Mutating a minibinder against a zinc- or iron-chelating domain protein

The target is a zinc- or iron-chelating domain-containing protein from Eubacteriales, possibly just one domain of it. The site is mostly helical and mixes charged side chains with exposed hydrophobic ones.

Target sequence: MLKPSEVKKAAKAIEADNIRFRSFLKIHADEEELDKQFLALHNELFAYYDCRKCRNCCKMYKGTFQEDELEKAAGYMNITTDQFKDIFLEFDEREYSYETRHRPCDFLDEDGECKLGDMKPESCKTYPYTNQPERLWSLYSMLNVVEVCPVAFEIFERLKEIYRFKSRQRY

Starting binder, 74 residues: MTPEEKYMEEFEEKLEKFLKAEDKKEKFDEFYDEMVDFIARFRRESPNKREIEEIMDLNDELFDDLLEELGIEL

Predicted structure:
């Protein structure tokens, strides 16, 4: 498992292999089997991984809230939805959603916990998406995710072994 | 010119050269490797990740069509 500080450099060193592997999977992988393989690796690797010691995702991305997620988050903070938006979020007209204002995220605390707890948006709960269905149709996002998440990086490398993919690059 | 516009212009030039080749089946691997290197460069140079994703989806459709038409298995 790569250290959090090593992930971006390693992913960029093998970027062309990852692009080739995405294309390889789109051609050769069975949709349901790929989902099972991703899920099995996700469960294996996250079982003993402490994300509180990493939080690259919270440091490098802006969290994204859908309109229907705002009320529960604001309620958790004991403020109105309008106050929550005005203080913490910006509207993204292109995605028609609300995103956090800063990197690192304002809700990331010193202990690596989220100040919103279980009321954080679904996009943050499911990151890095490796246990989600329809992996075959989300492989472009995996090219970005492997630059950030050490576990997702390892999952993608393990999938190359399962599929006997011939790597041309090293990290 | 935007990185996206430059990518599309260069992509179209390489595609046209490949489509004119008489030995397409034999040249496909080289063409594909060139396009992967182009995609990698484009991802590094472009600030707009959504346009990159849309371009990559178009590339996938093209490559699927070429593989089927040429009878190539990867």
């Amino acid at each position: 498992m790569l250290k959090p500080s090593e992930v971006k450099k390693a992913a960029k060193a093998i970027e062309a292999d990852n692009i080739r592997f995405r294309s390889f999977l789109k051609i050769h992988a069975d949709e349901e089997e790929l989902d099972k393989q991703f899920l099995a690796l996700h469960n294996e690797l996250f079982a003993y991984y402490d994300c509180r010691k990493c939080r690259n995702c919270c440091k490098m991305y802006k969290g994204t809230f859908q309109e229907d997620e705002l009320e529960k988050a604001a309620g958790y903070m004991n403020i109105t939805t309008d106050q929550f938006k005005d203080i913490f979020l910006e509207f993204d007209e292109r995605e028609y959603s609300y995103e956090t204002r800063h990197r690192p995220c304002d809700f990331l605390d010193e202990d690596g916990e989220c100040k919103l707890g279980d009321m954080k948006p679904e996009s943050c709960k499911t990151y890095p998406y490796t246990n989600q269905p329809e992996r075959l149709w989300s492989l472009y996002s995996m090219l970005n995710v492997v630059e950030v998440c050490p576990v997702a990086f390892e999952i993608f490398e393990r999938l190359k072994e399962i599929y006997r993919f011939k790597s041309r690059q090293r990290y | 010119m935007t990185p996206e516009e430059k990518y599309m212009e260069e992509f179209e030039e390489k595609l046209e050269k490949f489509l004119k080749a008489e030995d397409k089946k034999e040249k496909f691997d080289e063409f594909y490797d060139e396009m992967v290197d182009f995609i990698a460069r484009f991802r590094r140079e472009s600030p707009n990740k959504r346009e990159i994703e849309e371009i990559m989806d178009l590339n996938d459709e093209l490559f699927d069509d070429l593989l089927e038409e040429l009878g190539i298995e990867l």

The binder docks mainly through helices 2 and 3. All structures and binding changes here come from computation, and none is measured. Each variant is built on and compared with the best design so far, which I call the reference. Mutations are always in the binder.

1. Looking at R43Y, the predicted binding verdict is strongly unfavorable. The helix 2 arginine forms salt bridges with target E15 and E147, hydrogen-bonds to target N144 and rests against target L143. Tyrosine has no positive charge to offer the two acids, which may be the problem, but the variant's placement is too uncertain to read new contacts from.

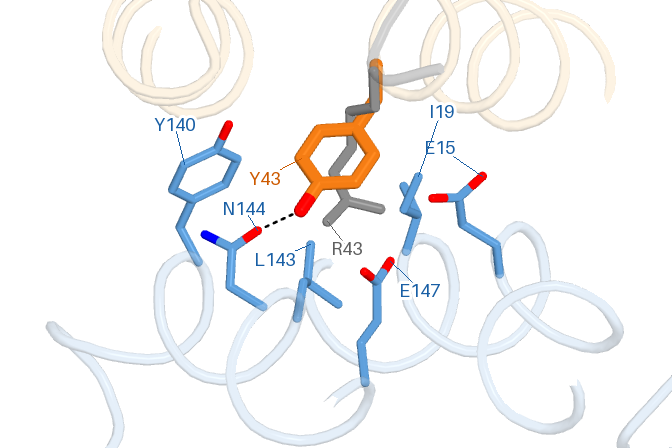
R43Y, with the old side chain in gray, the new one in orange, and target E15, I19, Y140, L143, N144 and E147 in blue. These views use one predicted model apiece and draw its polar contacts as dashes; the discussion ignores those that don't recur across predictions.

2. For N48Q, predicted affinity shows no real departure from the reference. This loop asparagine only grazes target R94, and glutamine finds no lasting partner, so the longer amide apparently has little to change. The starting design stays the reference.

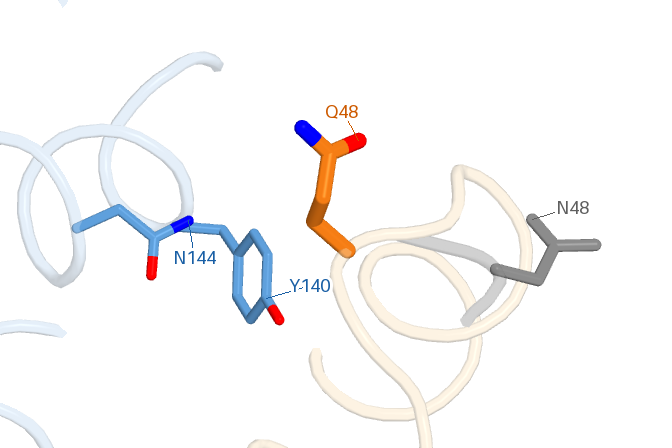
N48Q near target Y140 and N144, with the old binder superimposed on the new pose.

3. K49D is predicted to be much tighter than the reference. The helix 3 lysine hardly engages target Y140 and N144, whereas aspartate hydrogen-bonds to both and sits against the tyrosine. A short hydrogen-bond acceptor seems to suit this spot. Binder F28 and D29 also pick up Y171 in the target's C-terminal tail, and binder Y32 meets target R170. This variant becomes the reference.

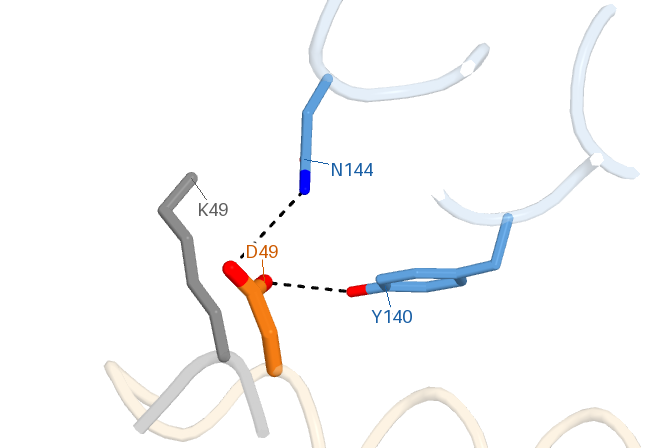
K49D beside target Y140 and N144.

4. With R44K, the binder is expected to bind less strongly. The helix 2 arginine pairs with target E15, while lysine holds no stable contact despite its equal charge, so arginine's reach and broad guanidinium group probably matter. The three new tail contacts also go, although binder D37 gains a salt bridge to target R170.

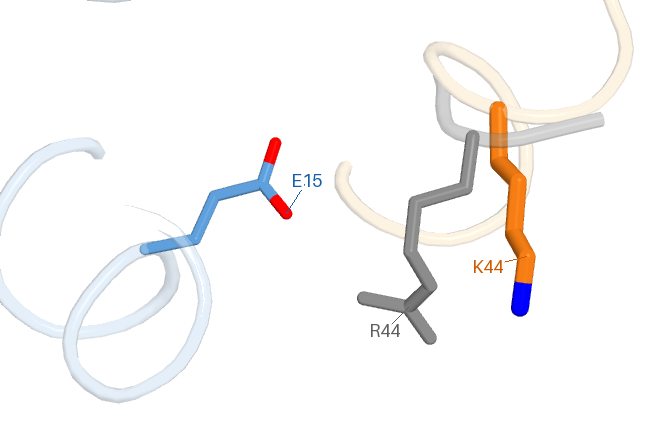
R44K beside target E15.

5. For D33R, the computed verdict is unfavorable. In the reference, this helix 2 aspartate forms salt bridges with target R20, R168 and R170. Arginine gives those up and puts a positive charge near target R168, and the tail contacts of binder F28, D29 and Y32 disappear. Trading attraction for repulsion is the likely cause.

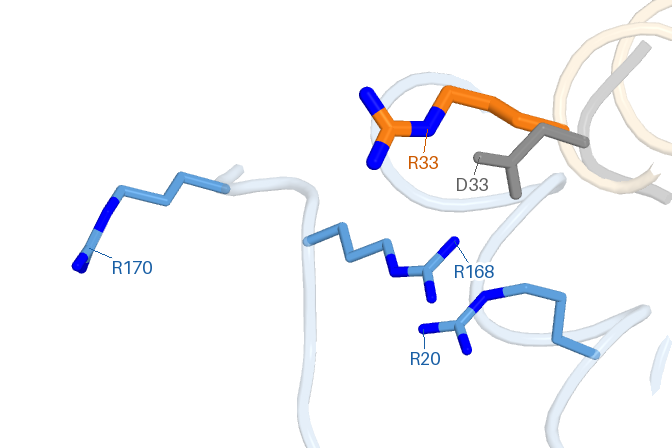
D33R with target R20, R168 and R170.

6. Modelled affinity for E73I declines from the reference. Neither side chain at this loop position keeps hold of the target. Binder D29 loses its hydrogen bond to target Y171 and binder L74 comes off target I27, but no direct contact explains the result.

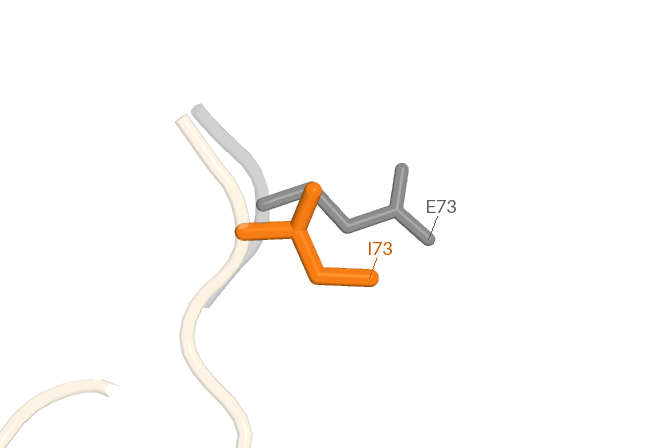
E73I, with no target residue near enough to draw.

7. E53F comes out far looser than the reference in the prediction. Both side chains lie against target Y140 from helix 3, so that contact alone doesn't explain the drop. Binder F28, D29 and Y32 release the tail while binder D37 pairs with target R170. Possibly a bulky, uncharged ring is a poor match for a spot near target R22.

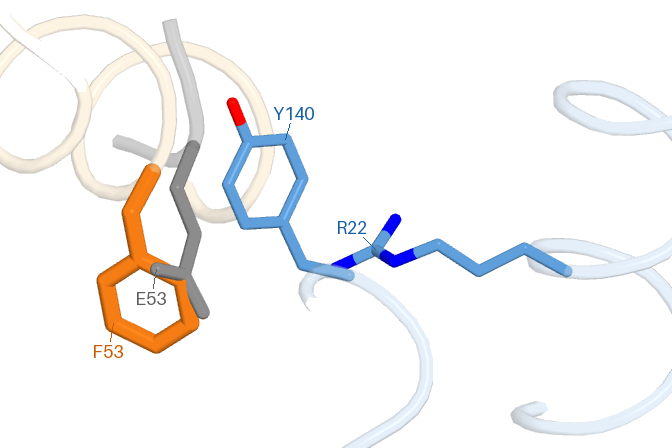
E53F with target R22 and Y140.

8. Given D60E and I72V together, the binder is predicted to bind less strongly. On helix 3, glutamate keeps the aspartate's salt bridges to target R22 and K26 and its hydrogen bond to target S23, and adds packing against the last two. Binder loop position 72 has no persistent contact either way. The same three tail contacts are lost, and this variant cannot separate the two mutations.

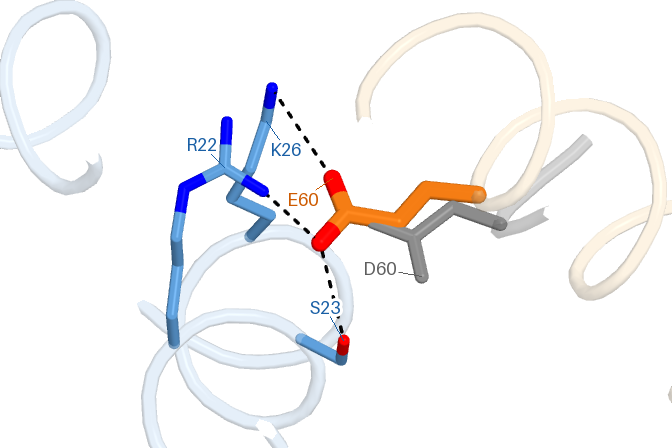
D60E with target R22, S23 and K26.

9. Looking at R43G, the modelled verdict is strongly unfavorable. Glycine removes all of the arginine's contacts with target E15, E147, N144 and L143, including a hydrogen bond to the leucine's backbone. Binder D60 also loses target R22, which binder E53 picks up. Glycine can destabilize a helix, but since tyrosine fares badly too, the simpler inference is that the arginine network matters.

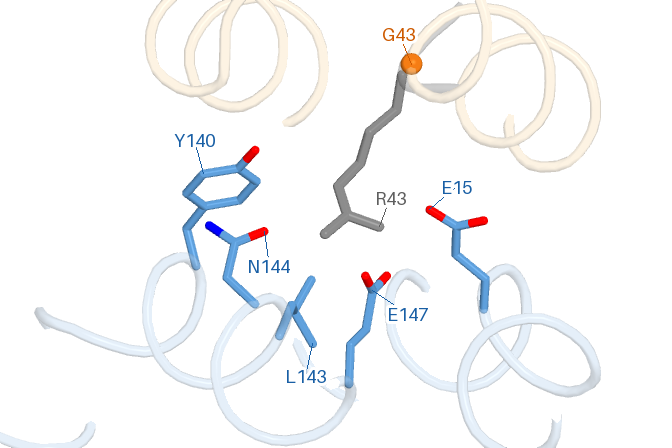
R43G with target E15, Y140, L143, N144 and E147.

10. For R50W plus D57I, predicted affinity falls below the reference. On helix 3, binder R50 pairs with target E95, and binder D57 with target R22 and K26. Neither hydrophobic replacement settles onto the target, and binder D49 loses its hold on target Y140. The missing salt bridges are a plausible cause, though each mutation's share is unknown.

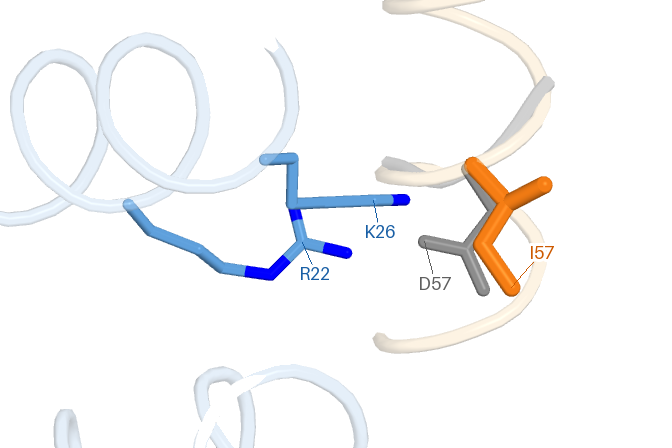
D57I with target R22 and K26.

11. D49F is computed to be looser than the reference. Phenylalanine cannot make the aspartate's hydrogen bonds to target Y140 and N144, and it forms no lasting contact of its own. Binder R43 and D60 gain some packing, while the three tail contacts go. Alongside the original lysine, this suggests that the position rewards a small acceptor.

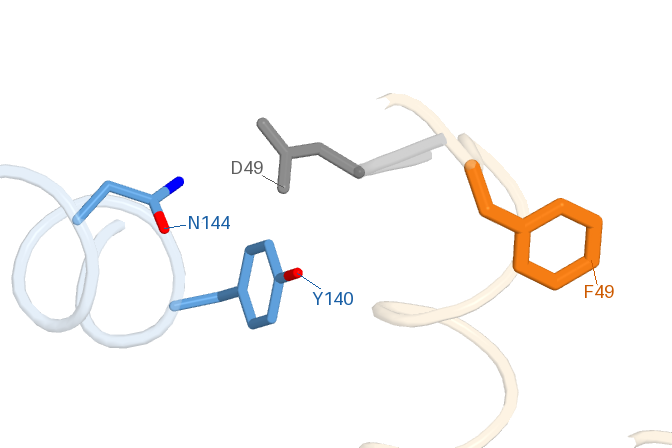
D49F beside target Y140 and N144.

12. With V36I, the binder is expected to bind more strongly. Both helix 2 side chains cover target A16, I19 and R20, and the extra carbon probably fills that patch better. Binder R43 gains packing against target E15, and binder E53 gains a salt bridge to target R22. The three tail contacts vanish here too, so their loss alone is a weak explanation for earlier declines. The reference now carries K49D and V36I.

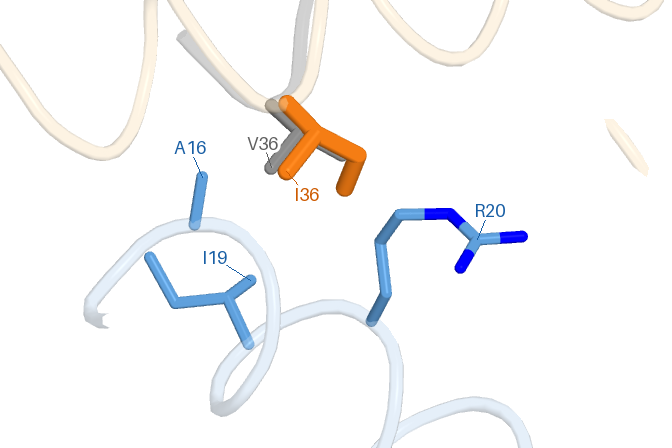
V36I with target A16, I19 and R20.

13. Taking I52V and I55L together, the predicted verdict is favorable. Both are on helix 3, where valine keeps the isoleucine's contact with target Y140 and position 55 has no regular target partner before or after. Binder R43 loses its new packing against target E15. The contacts don't account for the gain, and neither mutation can be credited alone. Both join the reference.

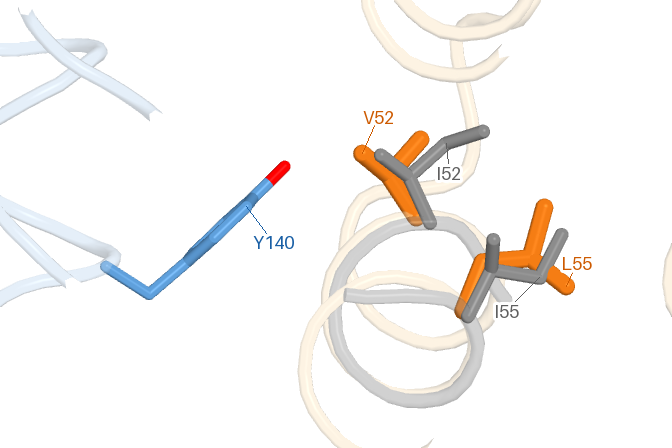
I52V and I55L with target Y140.

14. Computed affinity for D60E alone declines from the reference. Glutamate again keeps the polar contacts with target R22, S23 and K26 and adds packing. Binder F28 and D29 reach the tail, but binder Y32 loses target R20 and binder D33 loses target R168. The longer side chain may shift how the binder sits, which would also fit variant 8.

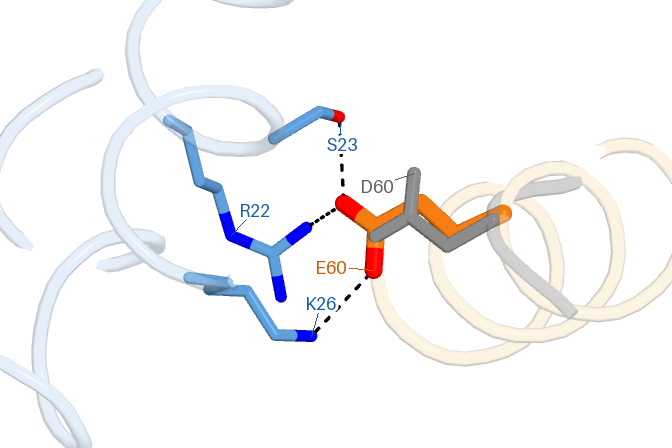
D60E beside target R22, S23 and K26.

15. E53D is predicted to be looser than the reference. Aspartate retains both the salt bridge to target R22 and the packing against target Y140, so the contacts offer no clear reason. With phenylalanine also disfavored, my guess is that the position needs glutamate's length as well as its charge.

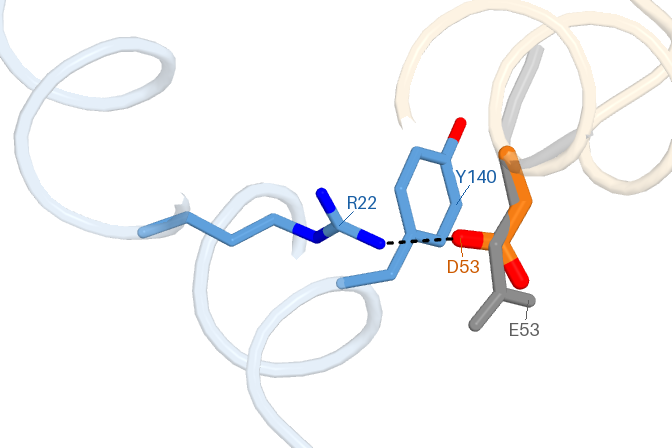
E53D with target R22 and Y140.

16. Carrying M56D, the binder is expected to bind far less strongly. The helix 3 methionine nestles among target I19, R22, Y140 and L143. Aspartate trades all that packing for a salt bridge to the arginine, and binder D49 loses its hydrogen bond to target Y140. Putting a charge in this largely hydrophobic patch probably costs more than the new contacts here and elsewhere return.

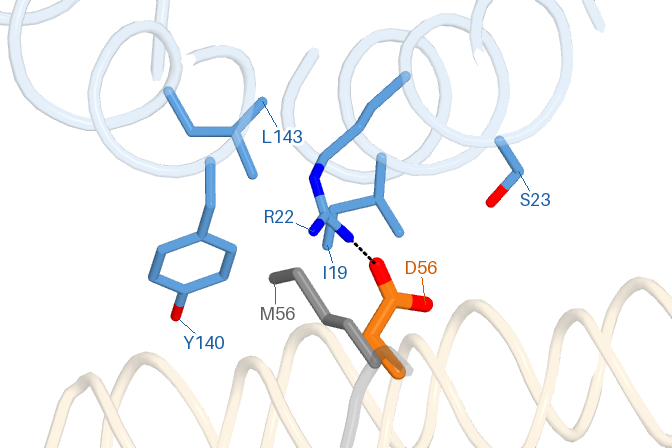
M56D with target I19, R22, S23, Y140 and L143.

17. Looking at A40E, the computed verdict is strongly unfavorable. The helix 2 alanine sits against target E15. Glutamate touches target A16 as well, but brings its negative charge close to E15, and binder D49 loses its hydrogen bond to target N144. Repulsion and crowding likely outweigh a new hydrogen bond from binder R44 to the backbone of target K12.

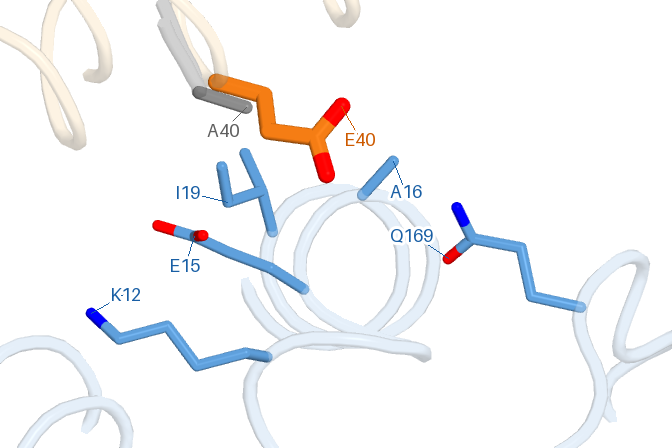
A40E with target K12, E15, A16, I19 and Q169.

The best design overall is variant 13, which carries V36I, K49D, I52V and I55L. It is predicted to bind far better than the start, and its interface is modelled with confidence.

Final sequence: MTPEEKYMEEFEEKLEKFLKAEDKKEKFDEFYDEMIDFIARFRRESPNDREVEELMDLNDELFDDLLEELGIEL

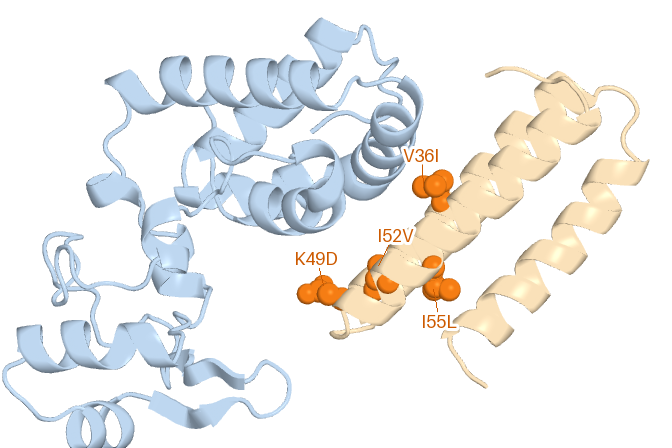
The final complex, with the target in pale blue, the binder in pale orange and side chains that differ from the start as orange spheres.

So what does this target want? The predictions favor a hydrophobic center flanked by matching charges. In the center, binder I36 and M56 cover the surface around target I19, and a small A40 fits against target E15. Binder V52 rests on target Y140, though it is only assessed together with L55.

On one flank, the predictions favor binder arginines at 43 and 44 facing target E15, with R43 also reaching target E147, and an aspartate at 49 to accept hydrogen bonds from target Y140 and N144. On the basic flank they favor acids: binder D33 for target R20 and R168, binder E53 for target R22, and binder D60 and probably D57 for target R22 and K26. Length counts too, with glutamate preferred at 53 and aspartate at 60.

The predictions argue against replacing binder R43, placing like charges opposite the target at 33 or 40, putting an acid at 56, and using phenylalanine at 49 or 53. Contacts with the target's last two residues are a poor guide, since they disappear in both better and worse variants.